Mutating a nanobody against a YdhG-like protein

The nanobody covered a largely helical surface of a YdhG-like domain-containing protein from a Gracilibacteria bacterium, where a few hydrophobic side chains lay among amides and charged groups. Nothing here was measured: the structures were predicted, and each outcome came from comparing computed interfaces.

Target: MQTPQTIQDYISQFPQDIQIILENIKKLISETNPQLTQSINYGIPTFKHKGKNFVHFGAFKDHIGFFPGPKTIEKFKSDLQDFKISKGTIQFSLDKKIPYDLIQKIVDYKNKEEAK

Starting nanobody: QVQLVESGGGLVQAGDSLRLSCAASGRTSSIYLVAWFRQAPGKEREFVAAILWSSGKTYYADSVRGRFTISKDNAKNTVNLRMNSLKSEDTAIYYCAAVTSYQMNSLSKTSEYDYWGQGTQVTVSS

Here is the predicted structure of the unmutated complex.
């Protein structure tokens, strides 16, 4: 399987309900800041700001992975009690409703921090 | 608010083609996704096809893939469903539905859809 070259190519390889979730996350991030650019890094959807990685996200066997970075995860630790967290990574189980409002809060915070 | 009005239903023979239209009006700029559902007598409404409003990306139920085509006419604010190679099992009331929130987890769950049309009957005779 070839590495996808665009976020759309990445998304198209999944079942349709996964595709709509990934499209929702893509839309949420892109609308936060129109200056963000899209790429594939580490084999997954990536948004960049001024050439630097802003966030990554992707679909995995049983979860959506969201990668806002370790500083951002530390800030949101109290909101993330019910989620699996590692260095810079949050897992959103596909067995549960994707918490789009939480993702929005995290992306908004990170966007404001980068404007400083 | 968004209003949806379906048209184009009717009686056709197996193997025929038919084109359904869904006219959207009101706050159409708030639409995220439009889908077609259908309901045969005695059955639950089932997902048929969907199109993302802004990008035009399409989705299909396995039972119609390759036979049905969903498309959008930006000039008329309409979503069309072209149905080719119709079969008796395609007989149903076809409904147009719209979502204004991108916070959906499933294309096929009717509870995810905010607005619904009145439906249009498609009958396929052998």
């Amino acid at each position: 399987m070839q590495t996808p070259q665009t976020i759309q190519d990445y998304i198209s390889q999944f079942p349709q309900d996964i595709q709509i979730i990934l499209e929702n996350i893509k839309k949420l991030i892109s609308e936060t800041n129109p200056q963000l650019t899209q790429s594939i890094n580490y084999g997954i959807p990536t948004f960049k700001h001024k050439g630097k990685n802003f966030v990554h996200f992707g679909a995995f066997k049983d979860h959506i992975g969201f990668f806002p970075g370790p500083k951002t995860i530390e800030k949101f630790k109290s909101d993330l009690q019910d989620f699996k967290i590692s260095k810079g990574t949050i897992q959103f189980s596909l067995d549960k409703k994707i918490p789009y409002d939480l993702i929005q809060k995290i992306v908004d915070y990170k966007n404001k921090e980068e404007a400083k | 608010q968004v209003q949806l009005v379906e048209s184009g239903g009717g009686l056709v023979q197996a193997g025929d083609s038919l084109r359904l239209s869904c006219a959207a009006s009101g706050r159409t700029s708030s639409i995220y996704l439009v889908a077609w559902f259908r309901q045969a007598p005695g059955k639950e409404r089932e997902f048929v096809a969907a199109i993302l409003w802004s990008s035009g990306k399409t989705y299909y139920a396995d039972s119609v893939r390759g036979r049905f085509t969903i498309s959008k006419d930006n000039a008329k604010n309409t979503v069309n469903l072209r149905m080719n190679s119709l079969k008796s099992e395609d007989t149903a009331i076809y409904y147009c539905a719209a979502v204004t929130s991108y916070q959906m987890n499933s294309l096929s769950k009717t509870s995810e859809y905010d607005y619904w049309g009145q439906g249009t009957q498609v009958t396929v005779s052998s």

Numbering is sequential along each chain and follows no antibody scheme. At the start, the nanobody's CDR1 lay against target Ile20, Asn24 and Lys27, CDR2 reached Gln16 and Gln19, and CDR3 stretched from Gln16 and Asp17 across to Tyr100. Each design was made by mutating the best nanobody so far, the parent, and was compared with it.

The first design was Leu52→Trp, in CDR2, where the leucine only grazed target Ile20. There was reason to expect that this mutation made binding weaker. The variant could not be placed reliably on the target; perhaps the indole was too bulky for its surroundings in this parent.

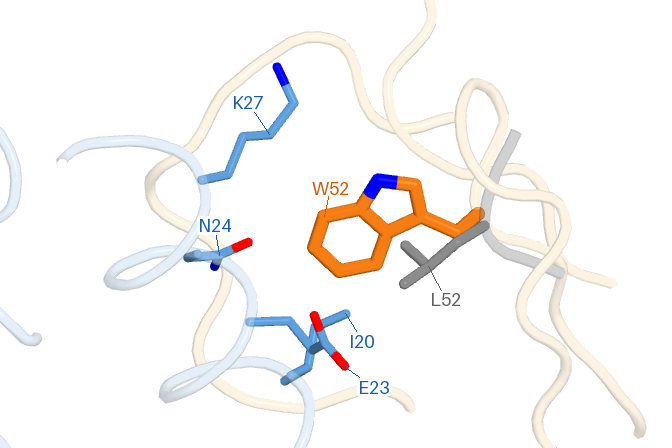
Leu52→Trp near target Ile20, Glu23, Asn24 and Lys27, with the old side chain gray, the new one orange and target residues blue. These views use one predicted model apiece and draw its polar contacts as dashes; a bond that most other predictions lack is treated as absent in the text.

Tyr32→Glu/Leu33→Pro/Tyr59→Glu changed two loops. In CDR1, Tyr32 had rested against target Ile20 and Lys27 and hydrogen-bonded to Asn24, while Leu33 brushed Ile20. In CDR2, Tyr59 had covered target Gln16 and Gln19. With these mutations, the nanobody was predicted to bind far more loosely. No dependable pose emerged. Trading two aromatic rings for carboxylates plausibly cost packing, though the proline could also have distorted CDR1.

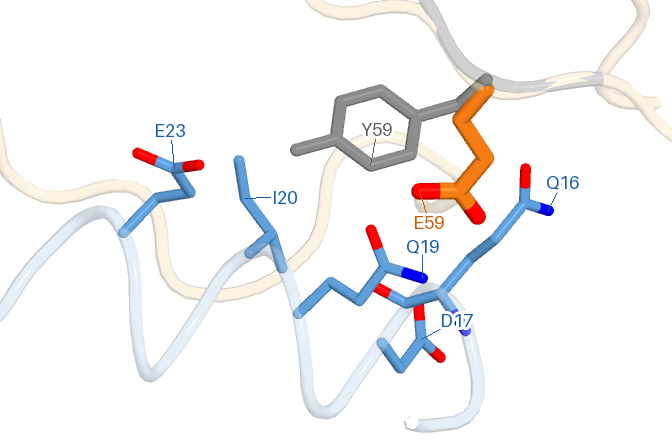
Tyr59→Glu, overlaid on the parent's pose, near target Gln16, Gln19 and Ile20.

Leu52→Thr/Tyr102→Asp/Asn105→Tyr replaced the leucine near target Ile20 and two CDR3 residues. Tyr102 had lain against target Asn24, Lys27 and Leu28, its backbone bonded to Asn24, and Asn105 had touched Lys97 and Ile98. The variant probably bound much worse, according to the prediction. Its placement was uncertain, and no single mutation could be blamed.

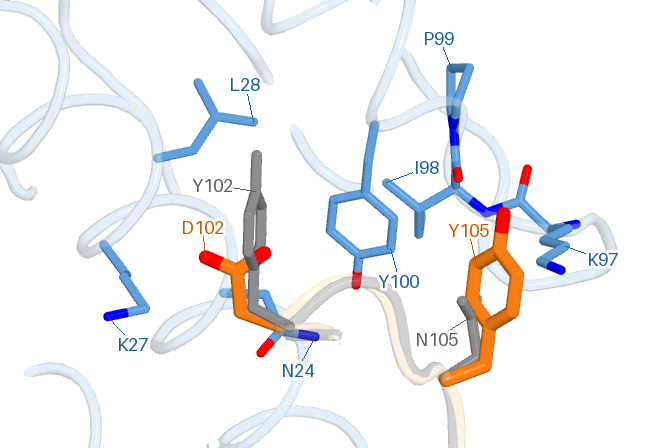
Asn105→Tyr and Tyr102→Asp, overlaid on the parent's pose, with target Asn24, Lys27, Leu28, Lys97 and Ile98.

Tyr102→Met/Ser106→Gly/Leu107→Phe stayed within CDR3. Besides the tyrosine on target Asn24, Lys27 and Leu28, it replaced a serine hydrogen-bonded to Asp17 and a leucine that touched Gln16 and held Asp17 through its backbone. There was reason to expect much weaker binding. The complex was poorly defined, but glycine would have removed the serine hydroxyl and may have slackened the loop.

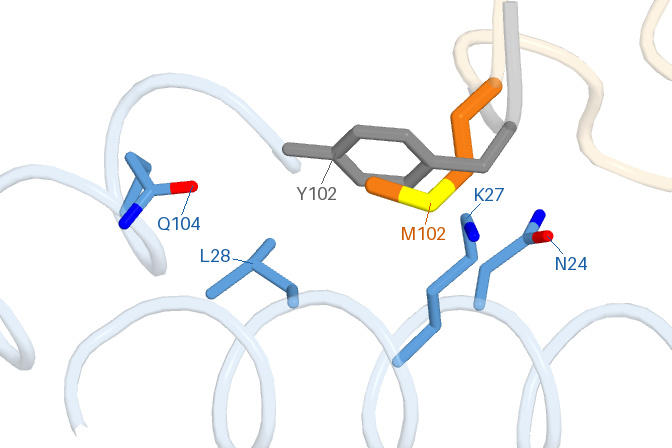
Tyr102→Met beside target Asn24, Lys27 and Leu28.

Gln103→Leu altered a CDR3 glutamine that leaned on target Tyr100. On this parent, the mutation gave a looser predicted grip. With no trustworthy pose, the contacts offered no explanation.

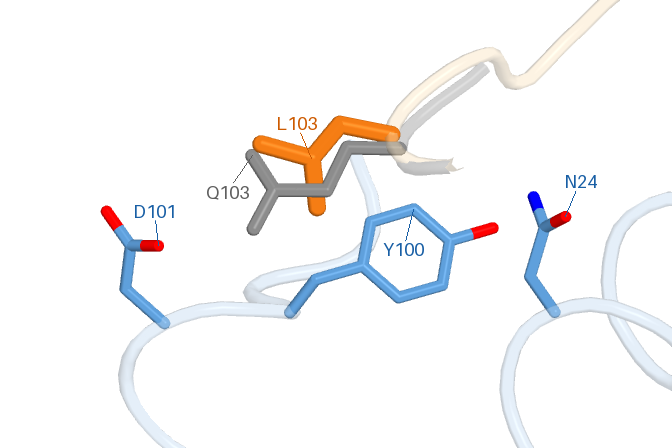
Gln103→Leu near target Asn24, Tyr100 and Asp101.

Tyr32→His/Lys57→Tyr/Met104→Glu involved all three loops. Tyr32 had engaged target Ile20, Asn24 and Lys27, and Lys57 had hydrogen-bonded to Gln19. Met104 had covered target Ile20 while its backbone bonded to Asn24 and Tyr100. This variant was computed to bind much worse, and it found no convincing position. A carboxylate beside hydrophobic Ile20 was one plausible cost, and the smaller ring at nanobody position 32 another.

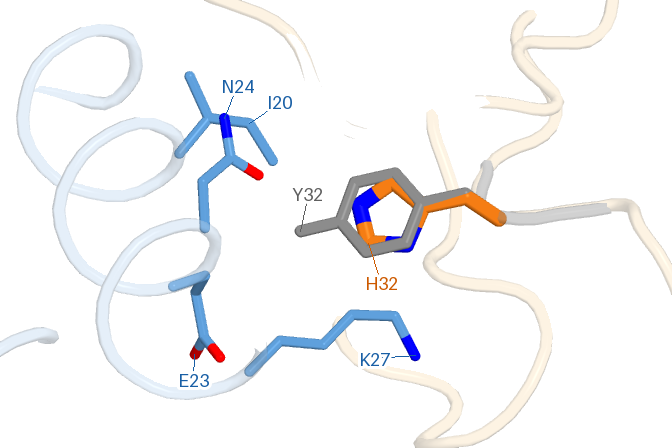
Tyr32→His, superposed on the parent's pose, with target Ile20, Asn24 and Lys27.

Gln103→Tyr put an aromatic ring in place of the glutamine against target Tyr100. The expectation from the model was weaker binding. The pose was unresolved, leaving no evidence that the two rings would stack.

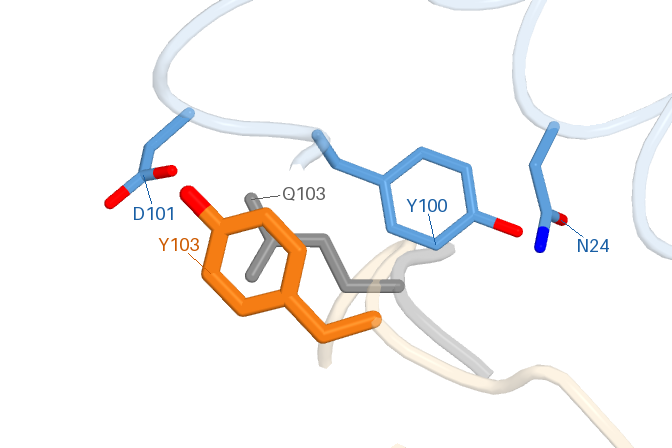
Gln103→Tyr near target Asn24, Tyr100 and Asp101.

Asn105→Arg changed the CDR3 residue lying on target Lys97 and Ile98. With arginine there, the nanobody was predicted to hold on far more loosely. Its contacts could not be established, but a long, positive side chain may have been crowded or repelled near target Lys96 and Lys97.

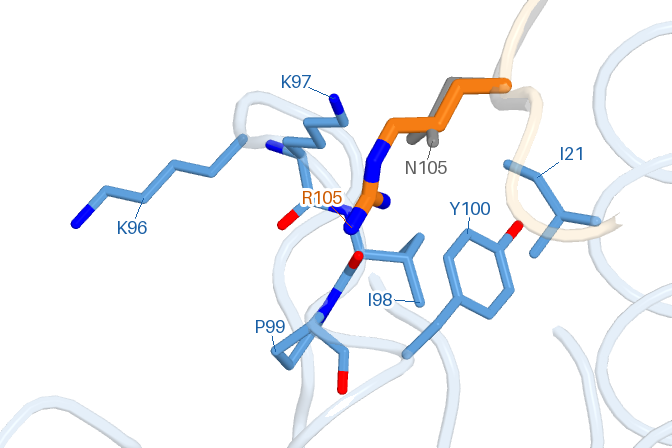
Asn105→Arg, overlaid on the parent's pose, beside target Lys96, Lys97 and Ile98.

Leu33→Phe enlarged a CDR1 residue that scarcely reached target Ile20. The variant probably bound worse, as modelled. There was no reliable pose to inspect, though the ring might have disturbed packing between the nanobody's own loops.

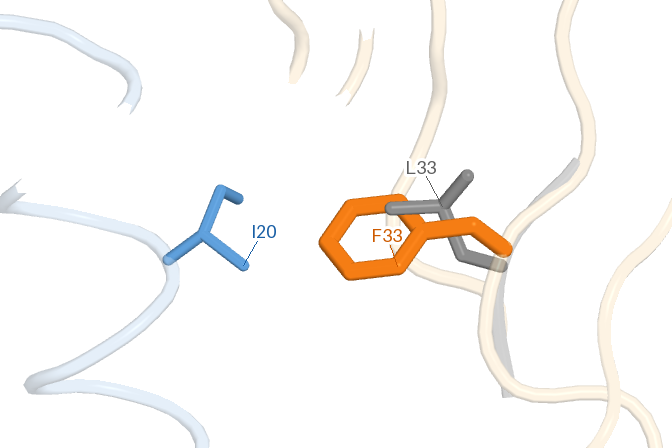
Leu33→Phe with target Ile20.

Lys57→Thr/Tyr102→Gly shortened the CDR2 lysine bonded to target Gln19 and removed the CDR3 ring from target Asn24, Lys27 and Leu28. There was reason to expect that this made binding much stronger, and the design became the parent. Thr57 made no lasting contact and Gly102 merely brushed Asn24, while the nanobody's Tyr59 gained packing on target Ile20. Those contacts hardly explained so large a gain. Less bulk, or the backbone freedom of glycine, may have let the loops settle better, but neither mutation was tested alone.

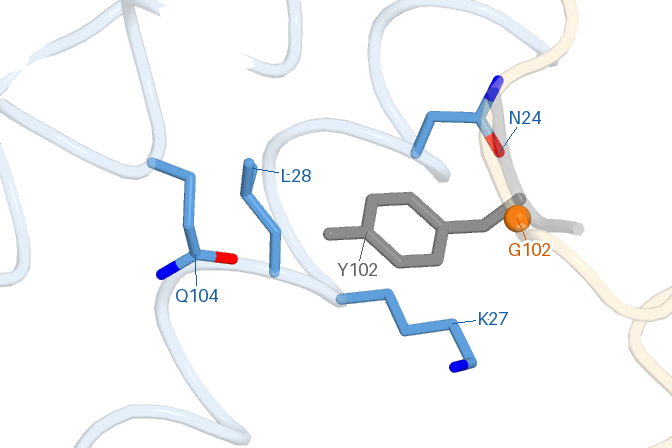
Tyr102→Gly beside target Asn24, Lys27 and Leu28.

Gln103→Leu was then made in the new parent, where the glutamine touched target Tyr100 and also hydrogen-bonded to Asp101. On this nanobody, the predicted result was far looser binding. The leucine reached target Asn24, Lys27, Leu28 and Tyr100, but the Asp101 bond was gone and the nanobody's Tyr32 no longer packed against Asn24. Those losses apparently outweighed the wider contact.

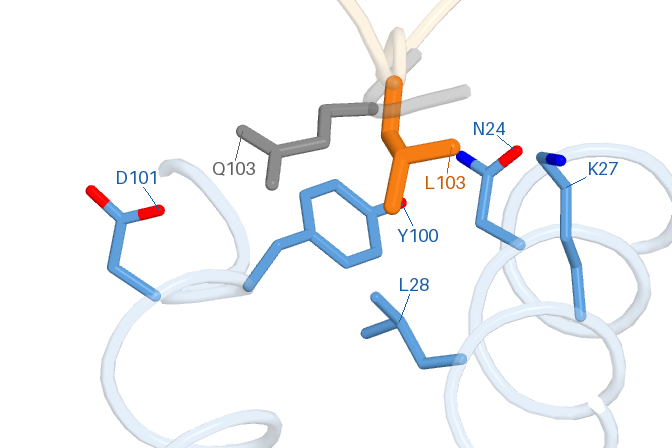
Gln103→Leu among target Asn24, Lys27, Leu28, Tyr100 and Asp101.

Next came Leu52→Trp/Tyr59→Ser/Met104→Ile. In the parent, Leu52 sat against target Ile20 and Glu23, Tyr59 covered Gln16, Gln19 and Ile20, and Met104 touched Ile20, with backbone bonds to Asn24 and Tyr100. The variant was predicted to bind better, and all three mutations were carried forward.

The nanobody shifted on the target. Trp52 spread across target Gln19, Ile20 and Glu23, Ser59 hydrogen-bonded to Gln16, and Ile104 kept only the backbone bond to Asn24. The nanobody's Ser55 gained bonds to target Gln8 and Glu23, and its Tyr32 gained one to the Glu23 backbone while losing packing on Asn24. Bonds from nanobody Tyr60 to target Gln16 and from Gln103 to target Asp101 disappeared. Since tryptophan alone had fared worse in the starting design, it seemed to depend on its neighbours; perhaps the smaller residues at 57 and 59 gave it room.

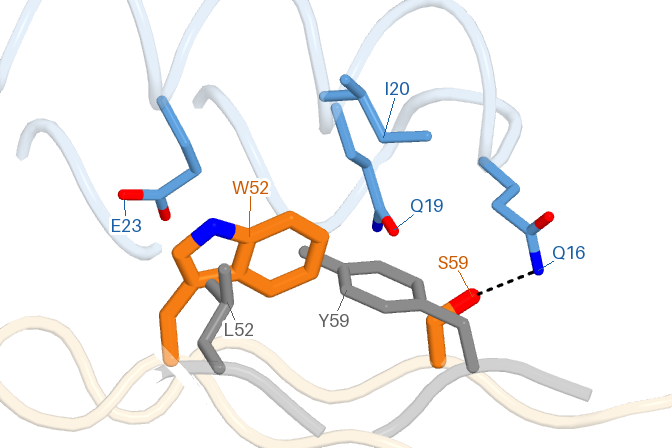
Tyr59→Ser and Leu52→Trp with target Gln16, Gln19, Ile20 and Glu23.

Thr57→Leu/Gly102→Tyr/Ser106→Phe enlarged three small residues. Thr57 by now hydrogen-bonded to target Glu23, while Gly102 and Ser106 just skimmed target Lys27 and Ile20, respectively. There was reason to expect much weaker binding. No clear pose was found. Leucine could not have kept the threonine's side-chain bonding, and the result fitted the idea that bulk at nanobody position 102 was unwelcome, without proving it.

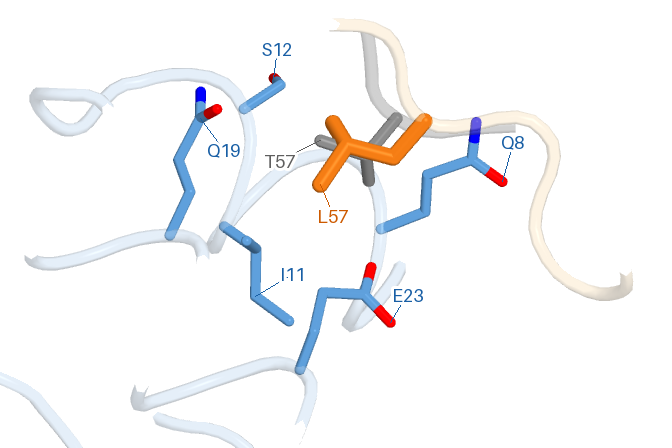
Thr57→Leu near target Gln8, Ser12, Gln19 and Glu23.

Trp52→Leu/Ser55→Phe replaced the indole on target Gln19, Ile20 and Glu23, along with a serine that bonded to Glu23 and, through its backbone, to Gln8. With this pair, the modelled binding was far looser. The variant's position was uncertain, but CDR2 had probably given up both a broad packing surface and a useful hydroxyl.

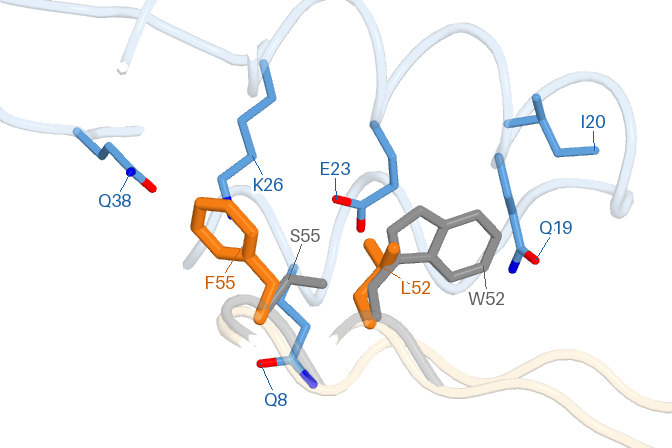
Ser55→Phe and Trp52→Leu, superposed on the parent's pose, with target Gln8, Gln19, Ile20 and Glu23.

Gln103→Leu was tried in the shifted parent, where the glutamine rested against target Asn24 and Tyr100. The variant probably bound better, by the prediction, and it became the parent. Leucine kept those contacts and added target Lys27 and Leu28. It had reached the same residues in the previous parent and fared far worse. The likely difference was that the Asp101 bond and Tyr32's packing on Asn24 were already gone, so the added hydrophobic contact now came at little cost.

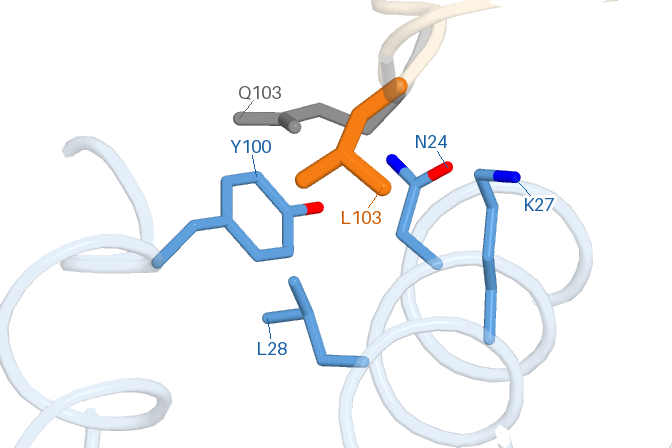
Gln103→Leu among target Asn24, Lys27, Leu28 and Tyr100.

Ser55→Lys/Ser59→Gly/Ile104→Pro changed three hydrogen-bonding residues: Ser55 had held target Gln8 and Glu23, Ser59 had held Gln16, and the Ile104 backbone had held Asn24. Binding was expected to be much weaker, and the complex could not be modelled with confidence. Glycine lacks a hydroxyl, proline lacks a backbone NH, and lysine may have been too long for the serine's place, so any of them could have contributed.

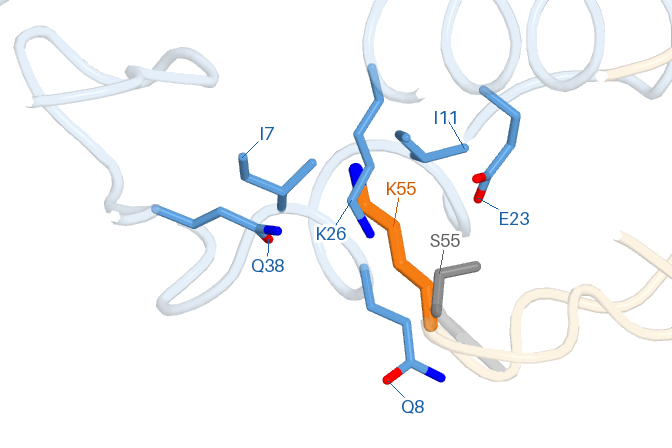
Ser55→Lys, overlaid on the parent's pose, near target Gln8, Glu23 and Lys26.

Gly56→Lys/Ser59→Asp/Leu107→Met replaced a CDR2 glycine whose backbone bonded to target Gln8, the serine bonded to Gln16, and the CDR3 leucine against Gln16 and Ile20. So mutated, the nanobody was predicted to bind far more loosely. Asp59 still bonded to Gln16 and also packed against it, and Met107 kept the leucine's partners. Lys56, however, only grazed Gln8, and nanobody Thr57 lost its bond to Glu23. New packing of Ser55 on target Gln8 and Thr57 on target Ser12 evidently did not compensate. Losing the glycine may have reshaped the CDR2 turn, although that mutation was not isolated.

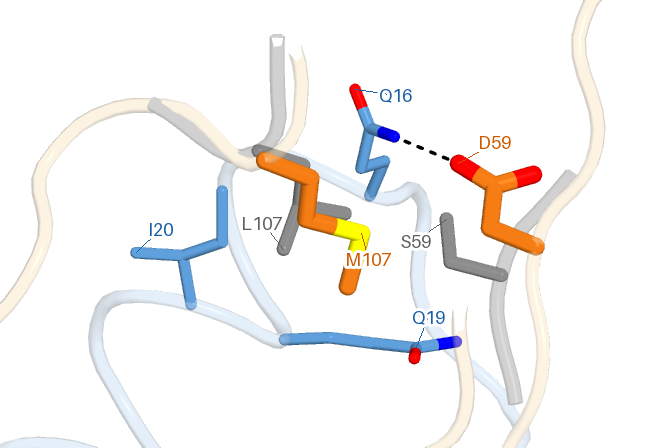
Leu107→Met and Ser59→Asp beside target Gln16, Gln19 and Ile20.

The best design overall carried Leu52→Trp/Lys57→Thr/Tyr59→Ser/Tyr102→Gly/Gln103→Leu/Met104→Ile. It had a confidently modelled interface and was predicted to bind far better than the starting nanobody.

Final nanobody: QVQLVESGGGLVQAGDSLRLSCAASGRTSSIYLVAWFRQAPGKEREFVAAIWWSSGTTSYADSVRGRFTISKDNAKNTVNLRMNSLKSEDTAIYYCAAVTSGLINSLSKTSEYDYWGQGTQVTVSS

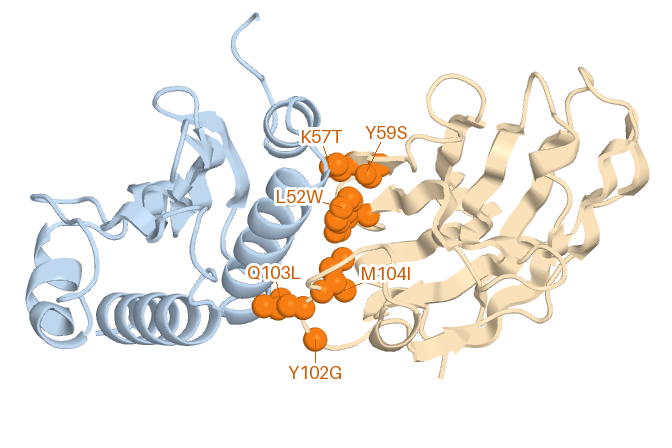
The whole final complex, with the target pale blue, the nanobody pale orange and side chains that differ from the start as orange spheres.

Against this target, the predictions favored a few aromatic and aliphatic side chains laid along the helix from Gln16 to Leu28. On the nanobody, these were Trp52 over target Gln19, Ile20 and Glu23, Leu107 on Gln16 and Ile20, and Leu103 among Asn24, Lys27, Leu28 and Tyr100. Tyr32 packed against target Lys27 and bonded to Glu23 and Asn24, and the Ile104 backbone also held Asn24. Elsewhere in CDR2 they favored small residues able to form hydrogen bonds: Ser55 and Thr57 to target Glu23, the Ser55 and Gly56 backbones to Gln8, and Ser59 to Gln16. Glycine at nanobody position 102 was part of the largest predicted gain.

The predictions disfavored arginine at nanobody position 105 and phenylalanine at 33, as well as combinations that put bulky residues at 55 to 57, prolines at 33 or 104, or acidic side chains against target Ile20. They favored Trp52 and Leu103 only in suitable surroundings, so a mutation rejected in one parent can be worth trying again once its neighbours or the pose have changed.